# Sequence changes in a nanobody modeled against a streptococcal DUF6287 protein

The starting design is a nanobody (VHH) that sits across strands and neighboring loops of a DUF6287 domain-containing protein from Streptococcus. All structures here are computed models, and the outcomes drawn from them are predictions rather than measurements.

Target sequence: MNIEEILAGDFSSIAGTWENDYEERLVFDDKGLVSETYQVTLTTALAEGGFLSTQFEPIRALVGGALIRFIPSGIDASNPDTQDRSKHFKDRIWLSQSNGDLAFAREFYYKID

Starting nanobody sequence: EVQLVESGGGLVQPGGSLRLSCAASGFTLSSYFMSWVRQAPGKGLEWIGRISYRGDTYYNPSLKSLVTISRDNSKNTLYLQMNSLRAEDTATYYCARHEDNAVFSYLSPLNGIDYWGQGTTVTVSS

The two are predicted to dock like this:
Amino acid sequence: MNIEEILAGDFSSIAGTWENDYEERLVFDDKGLVSETYQVTLTTALAEGGFLSTQFEPIRALVGGALIRFIPSGIDASNPDTQDRSKHFKDRIWLSQSNGDLAFAREFYYKID
Amino acid sequence: EVQLVESGGGLVQPGGSLRLSCAASGFTLSSYFMSWVRQAPGKGLEWIGRISYRGDTYYNPSLKSLVTISRDNSKNTLYLQMNSLRAEDTATYYCARHEDNAVFSYLSPLNGIDYWGQGTTVTVSS
């Protein structure tokens, strides 16, 4: 996972299928999220603490968006309010409507291909 | 040519049990998240539960003790087993397919449905 490339619009380092413990999936190609319904936008992207945060949102609606985080292996995404309970030795993706929910280890996405 | 056809609805007495079927054609059931949804007369849609790609089931907490979702991949058929039926379980029951990669925990469980069956009606009355 290369957050500098992603921030520049090149998603090649994360291309493939990502899945959480609930079998929910995110699929990326070199250009971004593969979806007819949702998009990842970089207009509000923030690289801080060694990981990238930006918007996951419906293409055709003004509501229903979430925060998406691209967290490289070896990076701890913990903040003062919550501990990152994910597998830190893996690249992972986190999707939530709240900044404080990193404690939900089963909601982190890991590449399955 | 995607089709979902529900069957097994009808009149049942309170306390009874019923198994609904959803025959799928034009796609492979195990390649999609599939849901059961119901609508009581004059009410909104109520999500009952869904089955994942690997066959794990997830339920509306208010209905979890009353229903069981299963599928038979060899028949490409989804099932809803309902037990201890009550008058408030009177509704039209739909099977529904979720769009590929459109199921997310932070959204409504009704989100991302691209195909609906025509429904089968269950009436619970003495």
């Amino acid at each position: 996972m290369n957050i500098e490339e992603i921030l520049a619009g090149d998603f090649s380092s994360i291309a493939g299928t990502w899945e959480n413990d609930y079998e929910e999936r995110l699929v990326f190609d070199d250009k971004g999220l593969v979806s007819e319904t949702y998009q990842v936008t970089l207009t509000t992207a923030l690289a801080e603490g060694g990981f990238l945060s930006t918007q996951f949102e419906p293409i055709r609606a003004l509501v229903g968006g979430a925060l998406i985080r691209f967290i490289p292996s070896g990076i701890d995404a913990s903040n003062p309010d919550t501990q990152d309970r994910s597998k830190h030795f893996k690249d992972r993706i986190w999707l939530s409507q709240s900044n404080g929910d990193l404690a939900f280890a089963r909601e982190f996405y890991y590449k399955i291909d | 040519e995607v089709q979902l056809v529900e069957s097994g609805g009808g009149l049942v007495q309170p306390g009874g049990s019923l198994r609904l079927s959803c025959a799928a054609s034009g796609f492979t059931l195990s390649s999609y998240f599939m849901s059961w949804v119901r609508q009581a007369p004059g009410k909104g849609l109520e999500w009952i539960g869904r089955i994942s790609y690997r066959g794990d089931t997830y339920y509306n907490p208010s209905l979890k003790s009353l229903v069981t979702i299963s599928r038979d991949n060899s028949k490409n058929t989804l099932y809803l087993q309902m037990n201890s039926l009550r008058a408030e379980d009177t509704a039209t029951y739909y099977c529904a397919r979720h769009e590929d990669n459109a199921v997310f925990s932070y959204l409504s469980p009704l989100n991302g449905i691209d195909y609906w069956g025509q429904g089968t009606t269950v009436t619970v009355s003495s």

Numbering is sequential along each chain, and changes are always in the binder. Its CDR1 and CDR2 residues Phe33, Ser52, Tyr53 and Arg54 gather around target Glu23. CDR3 hydrogen-bonds to target Glu24 and Thr37 and covers a largely hydrophobic patch that includes target Tyr38, Phe56 and Leu95. Each step is compared with the parent sequence, the best design up to that point.

## Step 1: proline in place of Asp100

Proline replaces Asp100, a CDR3 residue with no persistent target contact. The variant ranks far worse and is dropped. It cannot be placed reliably on the target, so contacts offer no explanation, although proline may restrict the backbone in a way the loop cannot accommodate.

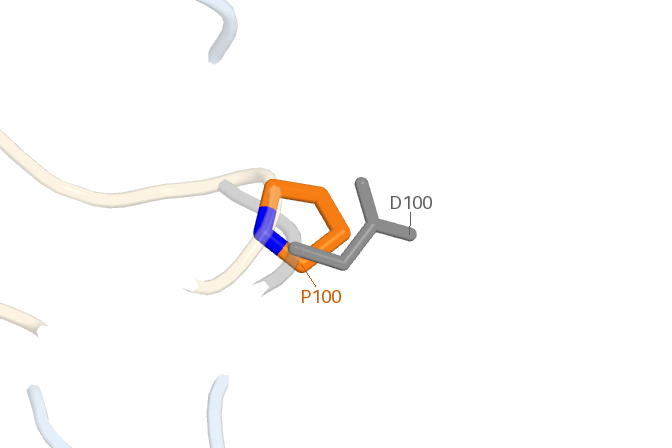
Proline in place of Asp100, with no target residue near enough to draw; close-ups show old side chains in gray, new ones in orange and target residues in blue. Each close-up shows one of several predicted models, with close polar atoms joined by dashes; the text goes by what most predictions agree on, which may be fewer bonds.

## Step 2: phenylalanine in place of Leu107

Leu107 in CDR3, which rests against target Tyr38, becomes phenylalanine. The calculation favors the change, and it is carried forward.

The ring keeps that contact and reaches target Phe56, Pro58 and Gly65, probably filling the hydrophobic patch more completely. The binder also shifts: Glu99 gains a hydrogen bond to target Ser35 and Asn101 to the backbone of target Val27, while Arg54 loses its salt bridge to target Glu19.

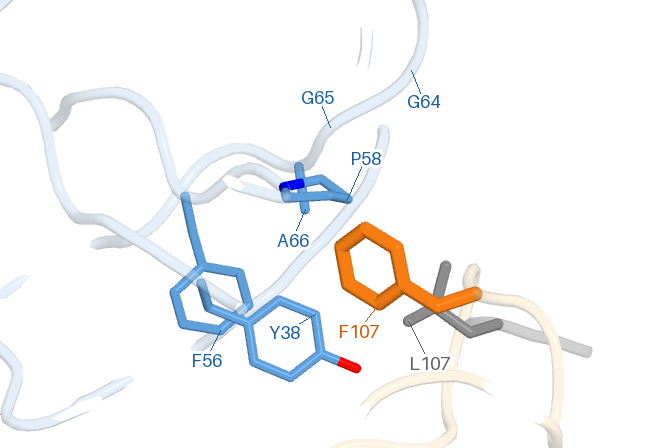
Phenylalanine in place of Leu107, with target Tyr38, Phe56, Pro58 and Gly65.

## Step 3: leucine in place of Tyr106

Leucine is tried at CDR3 position 106, where tyrosine now lies against target Ser96 and Gln97. The change is predicted to be roughly neutral, and the parent sequence stands. Leucine contacts target Leu95, Ser96 and Gln97, and its backbone hydrogen-bonds to Gln97. Losses nearby, including the backbone bond from binder Val103 to target Tyr38, may offset these gains.

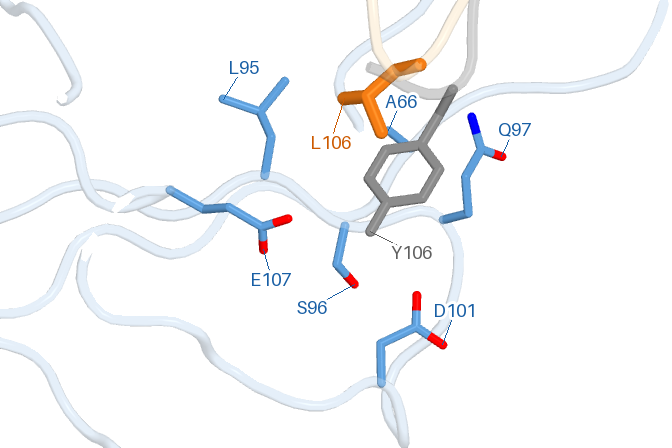
Leucine in place of Tyr106, with target Leu95, Ser96 and Gln97.

## Step 4: proline in place of Glu99

Glu99 in CDR3 hydrogen-bonds to Ser35 and Thr37 in a target loop. Proline here is expected to hurt badly and is not kept. The model yields no trustworthy arrangement of the complex. Loss of the carboxylate, added backbone strain or both could be responsible.

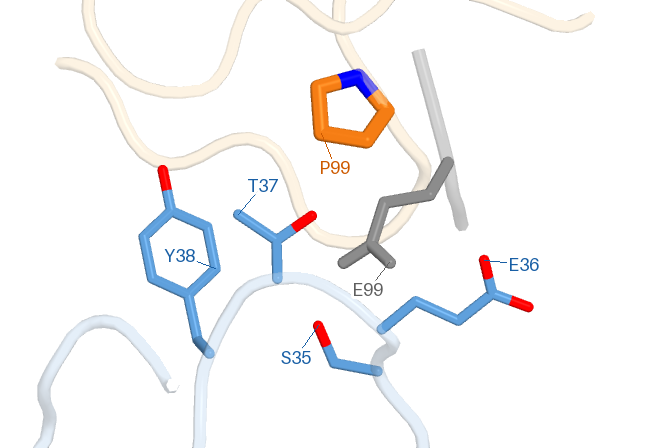
Proline in place of Glu99, beside target Ser35, Glu36, Thr37 and Tyr38.

## Step 5: serine in place of Tyr58 and histidine in place of Ser105

Tyr58 in CDR2, which grazes target Tyr22, becomes serine, while Ser105 in CDR3, whose backbone bonds to target Glu24, becomes histidine. The pair ranks better, and both changes enter the parent sequence.

Ser58 makes no lasting contact. His105 keeps the backbone bond, adds a side-chain hydrogen bond to target Glu24 and lies against target Tyr22 and Glu24. The salt bridge from binder Arg54 to target Glu19 also returns. The histidine contacts are a plausible explanation, but neither change is tested alone.

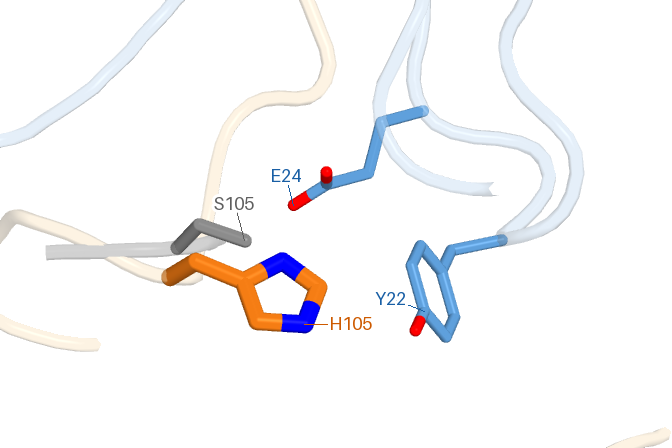
Histidine in place of Ser105, with target Tyr22 and Glu24.

## Step 6: glutamate in place of His105 and arginine in place of Tyr106

Glutamate replaces His105 beside target Tyr22 and Glu24, and arginine replaces Tyr106 along target Leu95, Ser96 and Gln97. Together they are predicted to destabilize the complex, and neither is retained.

Glu105 loses the bonds to target Glu24 and sits near the like charge of target Glu107. Arg106 touches target Ala66 and Ser96 but lacks the tyrosine's hydrogen bond to the Leu95 backbone. Repulsion and lost contacts may both contribute.

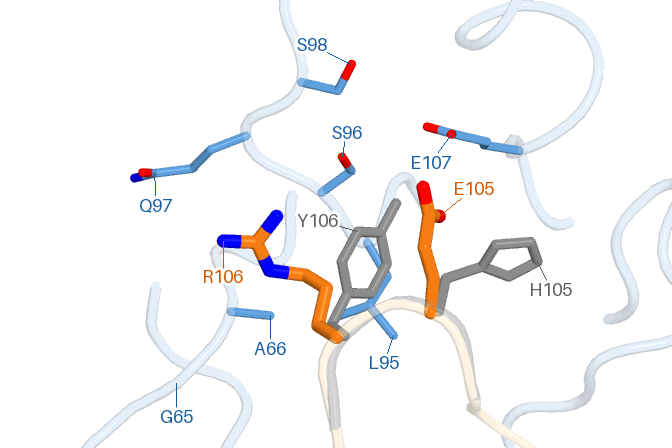
Glutamate in place of His105 and arginine in place of Tyr106, with target Ala66, Leu95, Ser96 and Glu107.

## Step 7: glycine in place of Glu99 and alanine in place of Asn111

Glu99, bonded to target Ser35 and Thr37, becomes glycine, and CDR3 Asn111, in marginal contact with target Tyr38 and Pro58, becomes alanine. The calculation strongly disfavors the combination, so it is set aside. Gly99 has no consistent target contact, and Ala111 only brushes target Tyr38. Lost hydrogen bonds and a looser loop are likely factors, though the alanine's share is unknown.

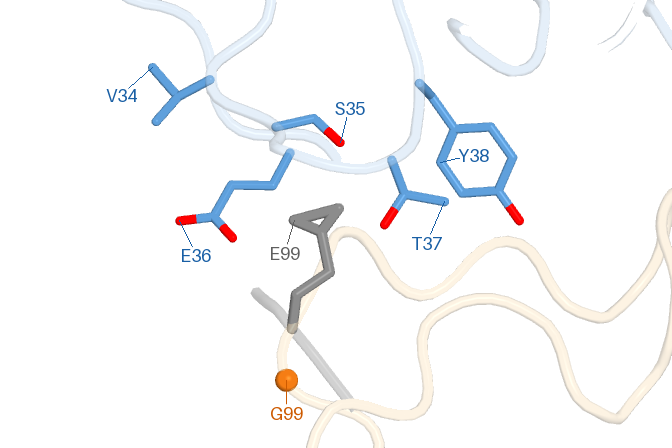
Glycine in place of Glu99, near target Ser35, Thr37 and Tyr38.

## Step 8: glutamate in place of Arg54

Arg54 in CDR2 forms salt bridges with target Glu19 and Glu23, and its backbone bonds to the latter. Glutamate in its place is predicted to be highly deleterious, and arginine stays. Glu54 makes no sustained contact, and the binder moves on the target. Reversing the charge probably turns attraction to this acidic surface into repulsion.

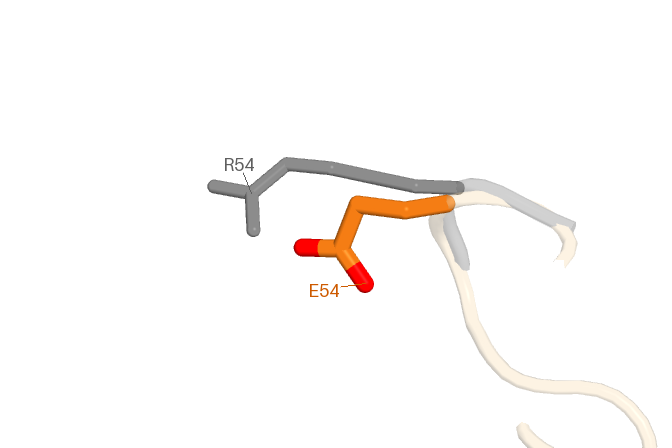
Glutamate in place of Arg54, with the old binder overlaid on the new pose and no target residue near enough to draw.

## Step 9: leucine in place of Tyr106

Leucine now replaces Tyr106 in a parent sequence carrying Ser58 and His105. The tyrosine contacts target Leu95, Ser96 and Gln97 and hydrogen-bonds to the Leu95 backbone. This change is predicted to be beneficial and is adopted.

Leu106 covers the same residues and bonds through its backbone to target Gln97. Binder Ala102 gains contact with target Glu24 and a backbone bond to target Tyr109, while His105 trades target Tyr22 for Glu107. The contrast with step 3 suggests that leucine's value depends on its neighbors, perhaps through how the loop settles.

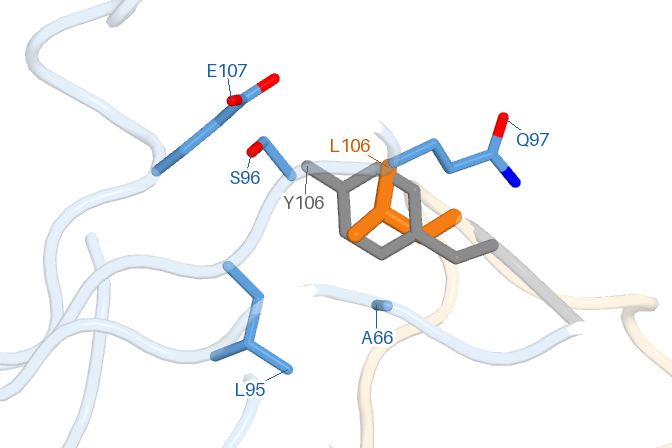
Leucine in place of Tyr106, with target Leu95, Ser96, Gln97 and Glu107.

## Step 10: phenylalanine in place of Ala102

Ala102 in CDR3 nestles against target Glu24, and its backbone hydrogen-bonds to target Tyr109 and to the backbone of target Arg25. With phenylalanine here the design ranks far worse, so alanine remains. Phe102 only skims target Glu24 and Arg25, and the hydrogen bonds are gone. The ring seems too bulky to let the backbones approach closely.

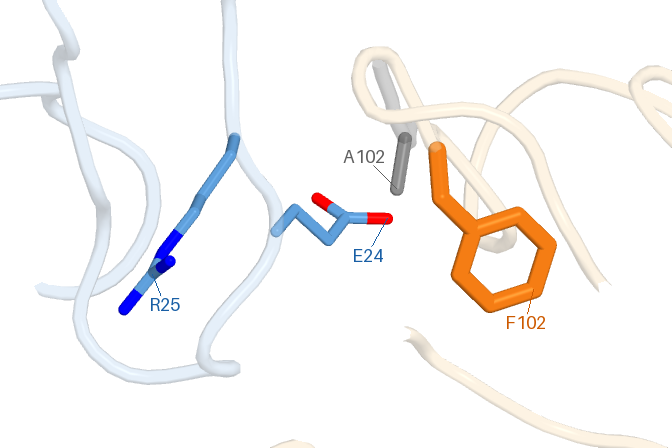
Phenylalanine in place of Ala102, beside target Glu24 and Arg25.

## Step 11: valine in place of Glu99

Valine replaces Glu99, the hydrogen-bond partner of target Ser35 and Thr37. A large destabilization is predicted, and the change is discarded. Val99 makes only glancing contact with target Thr37 and Tyr38, and binder Ala102 loses its backbone pairing with target Arg25. Like proline and glycine, valine has no side-chain acceptor for the target's hydroxyl groups, which may be their common problem.

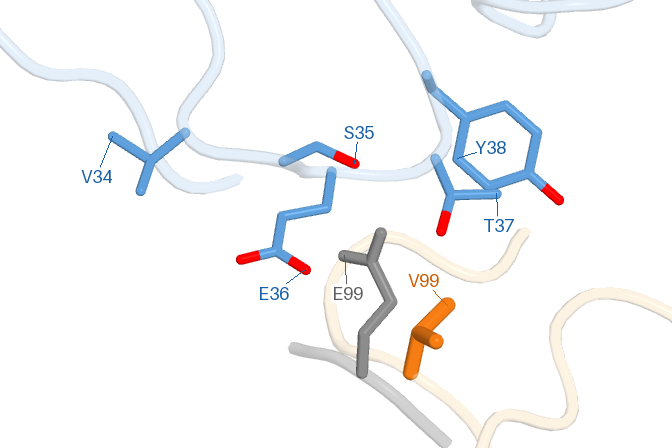
Valine in place of Glu99, with target Ser35, Thr37 and Tyr38.

## Step 12: glycine in place of Leu106

Leu106, lying along target Leu95, Ser96 and Gln97, becomes glycine. This is expected to hurt greatly, and leucine is kept. The backbone bond to target Gln97 survives, but the side-chain packing disappears, as does the bond from binder Ala102 to target Tyr109. The position appears to need a side chain that covers this surface.

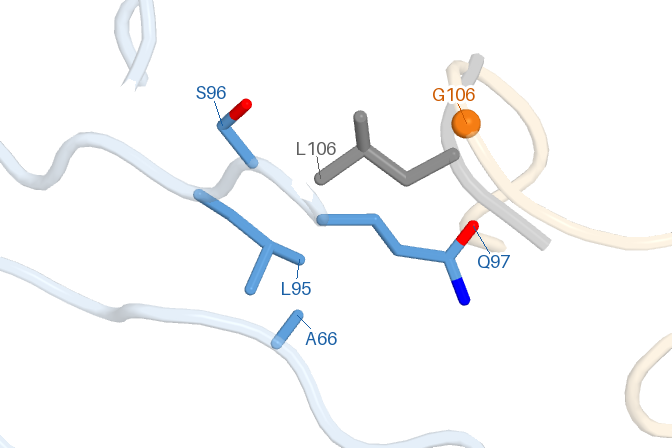
Glycine in place of Leu106, with target Ala66, Leu95, Ser96 and Gln97.

## Step 13: lysine in place of Leu106

Lysine replaces the same leucine over target Leu95, Ser96 and Gln97. The variant ranks far worse and is not carried forward. Lys106 nevertheless contacts and hydrogen-bonds to target Leu95 and Gln97 and forms a salt bridge with target Glu107. These contacts do not explain the result; one possibility is that partly burying the charge costs more than the bridge returns.

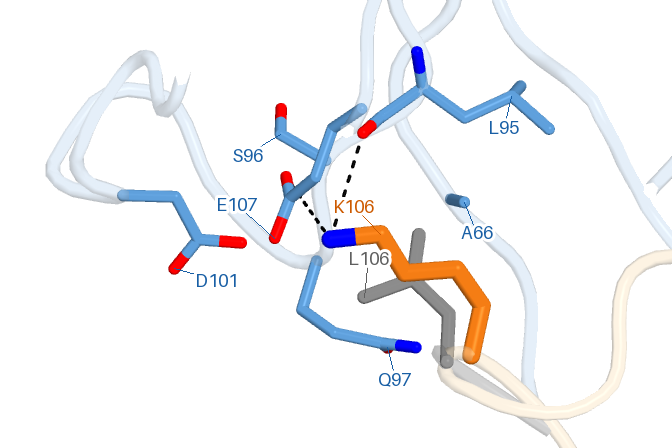
Lysine in place of Leu106, with target Leu95, Gln97 and Glu107.

## Step 14: histidine in place of Asp56 and arginine in place of Ala102

Asp56 in CDR2, near the like charge of target Glu23, becomes histidine, and Ala102, against target Glu24 and Arg25, becomes arginine. The pair is heavily disfavored by the calculation and is dropped.

His56 scarcely reaches target Glu23. Arg102 keeps the backbone pairing but brings positive charge close to target Arg25 and loses the bond to target Tyr109. Binder Arg54 also loses its backbone bond to target Glu23. Crowding and repulsion may outweigh any relief at position 56, but the changes are not separated.

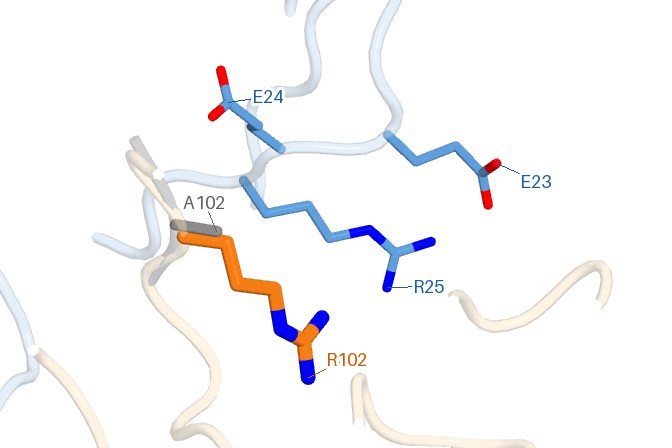
Arginine in place of Ala102, with target Glu23, Glu24 and Arg25.

## Step 15: aspartate in place of Tyr53 and tyrosine in place of Phe107

Aspartate replaces Tyr53, which leans on target Glu23 and Arg25, and tyrosine replaces Phe107 on the patch around target Tyr38, Phe56 and Pro58. The predicted effect is severely deleterious, leaving the parent sequence unchanged. No dependable placement emerges. An acid near target Glu23 or a hydroxyl in the hydrophobic patch could each be costly.

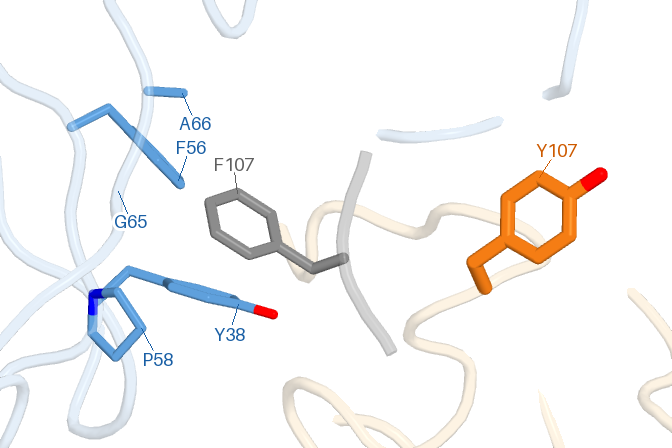
Tyrosine in place of Phe107, overlaid on the earlier pose, with target Tyr38, Phe56 and Pro58.

## Step 16: lysine in place of Ala102

Ala102, paired with the backbone of target Arg25, becomes lysine. The design ranks far worse and is set aside. Its position on the target is too uncertain to assign contacts. Taken with the phenylalanine and arginine variants, the result suggests little room here for a large side chain.

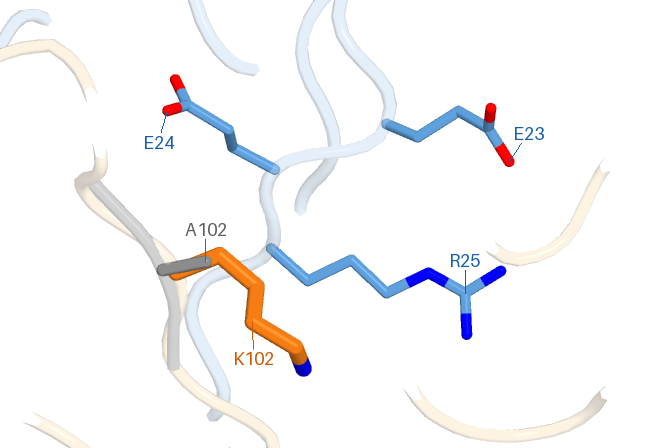
Lysine in place of Ala102, near target Glu23, Glu24 and Arg25.

## Step 17: isoleucine in place of Phe33 and glutamate in place of His105

Phe33 in CDR1, resting on target Glu23, becomes isoleucine, while His105, bonded to target Glu24 and touching target Glu107, becomes glutamate. The combination is expected to hurt and is not adopted. Ile33 retains only faint contact with target Glu23, and Glu105 keeps just its backbone bond to target Glu24. Reduced packing and an acid among acidic neighbors may both matter.

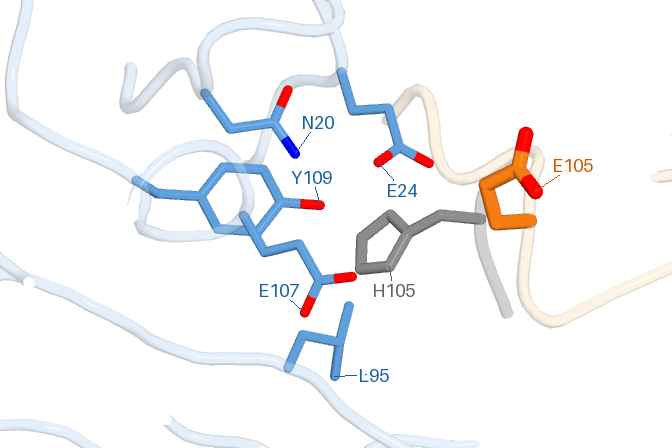
Glutamate in place of His105, with target Glu24, Glu107 and Tyr109.

## The resulting design

The best design overall comes from step 9. It carries serine in place of Tyr58, histidine in place of Ser105, leucine in place of Tyr106 and phenylalanine in place of Leu107. It ranks far better than the start, and its interface is predicted with confidence.

Final nanobody sequence: EVQLVESGGGLVQPGGSLRLSCAASGFTLSSYFMSWVRQAPGKGLEWIGRISYRGDTSYNPSLKSLVTISRDNSKNTLYLQMNSLRAEDTATYYCARHEDNAVFHLFSPLNGIDYWGQGTTVTVSS

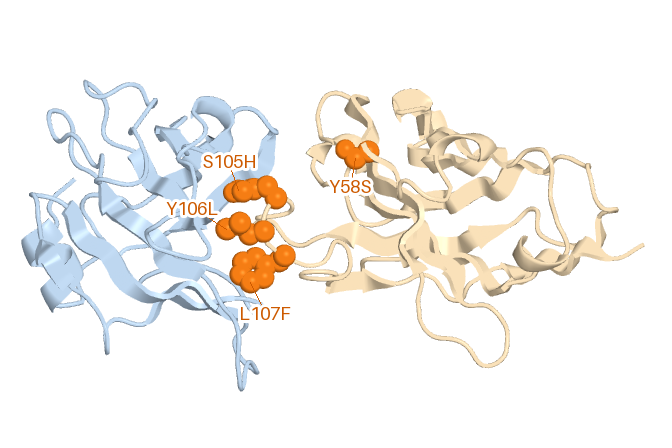
The whole final complex, with the target in pale blue, the binder in pale orange and side chains that differ from the start as orange spheres.

## What the predictions favor against this target

On the hydrophobic side of the site, the predictions favor phenylalanine at binder position 107, spanning target Tyr38, Phe56 and Pro58. Position 106 suits a substantial uncharged side chain, with leucine ahead of tyrosine once Ser58 and His105 are present.

On the polar side, they favor arginine at binder position 54 facing target Glu19 and Glu23, and glutamate at 99 accepting hydrogen bonds from target Ser35 and Thr37. Position 102 is best kept small, as alanine, where its backbone pairs with target Arg25. Histidine at 105 and aromatic residues at 33 and 53 also appear suitable, although that evidence comes only from paired changes.

The calculations argue against proline at binder positions 99 and 100, bulk at 102, glycine or lysine at 106, and negative charge at 54 and probably 105.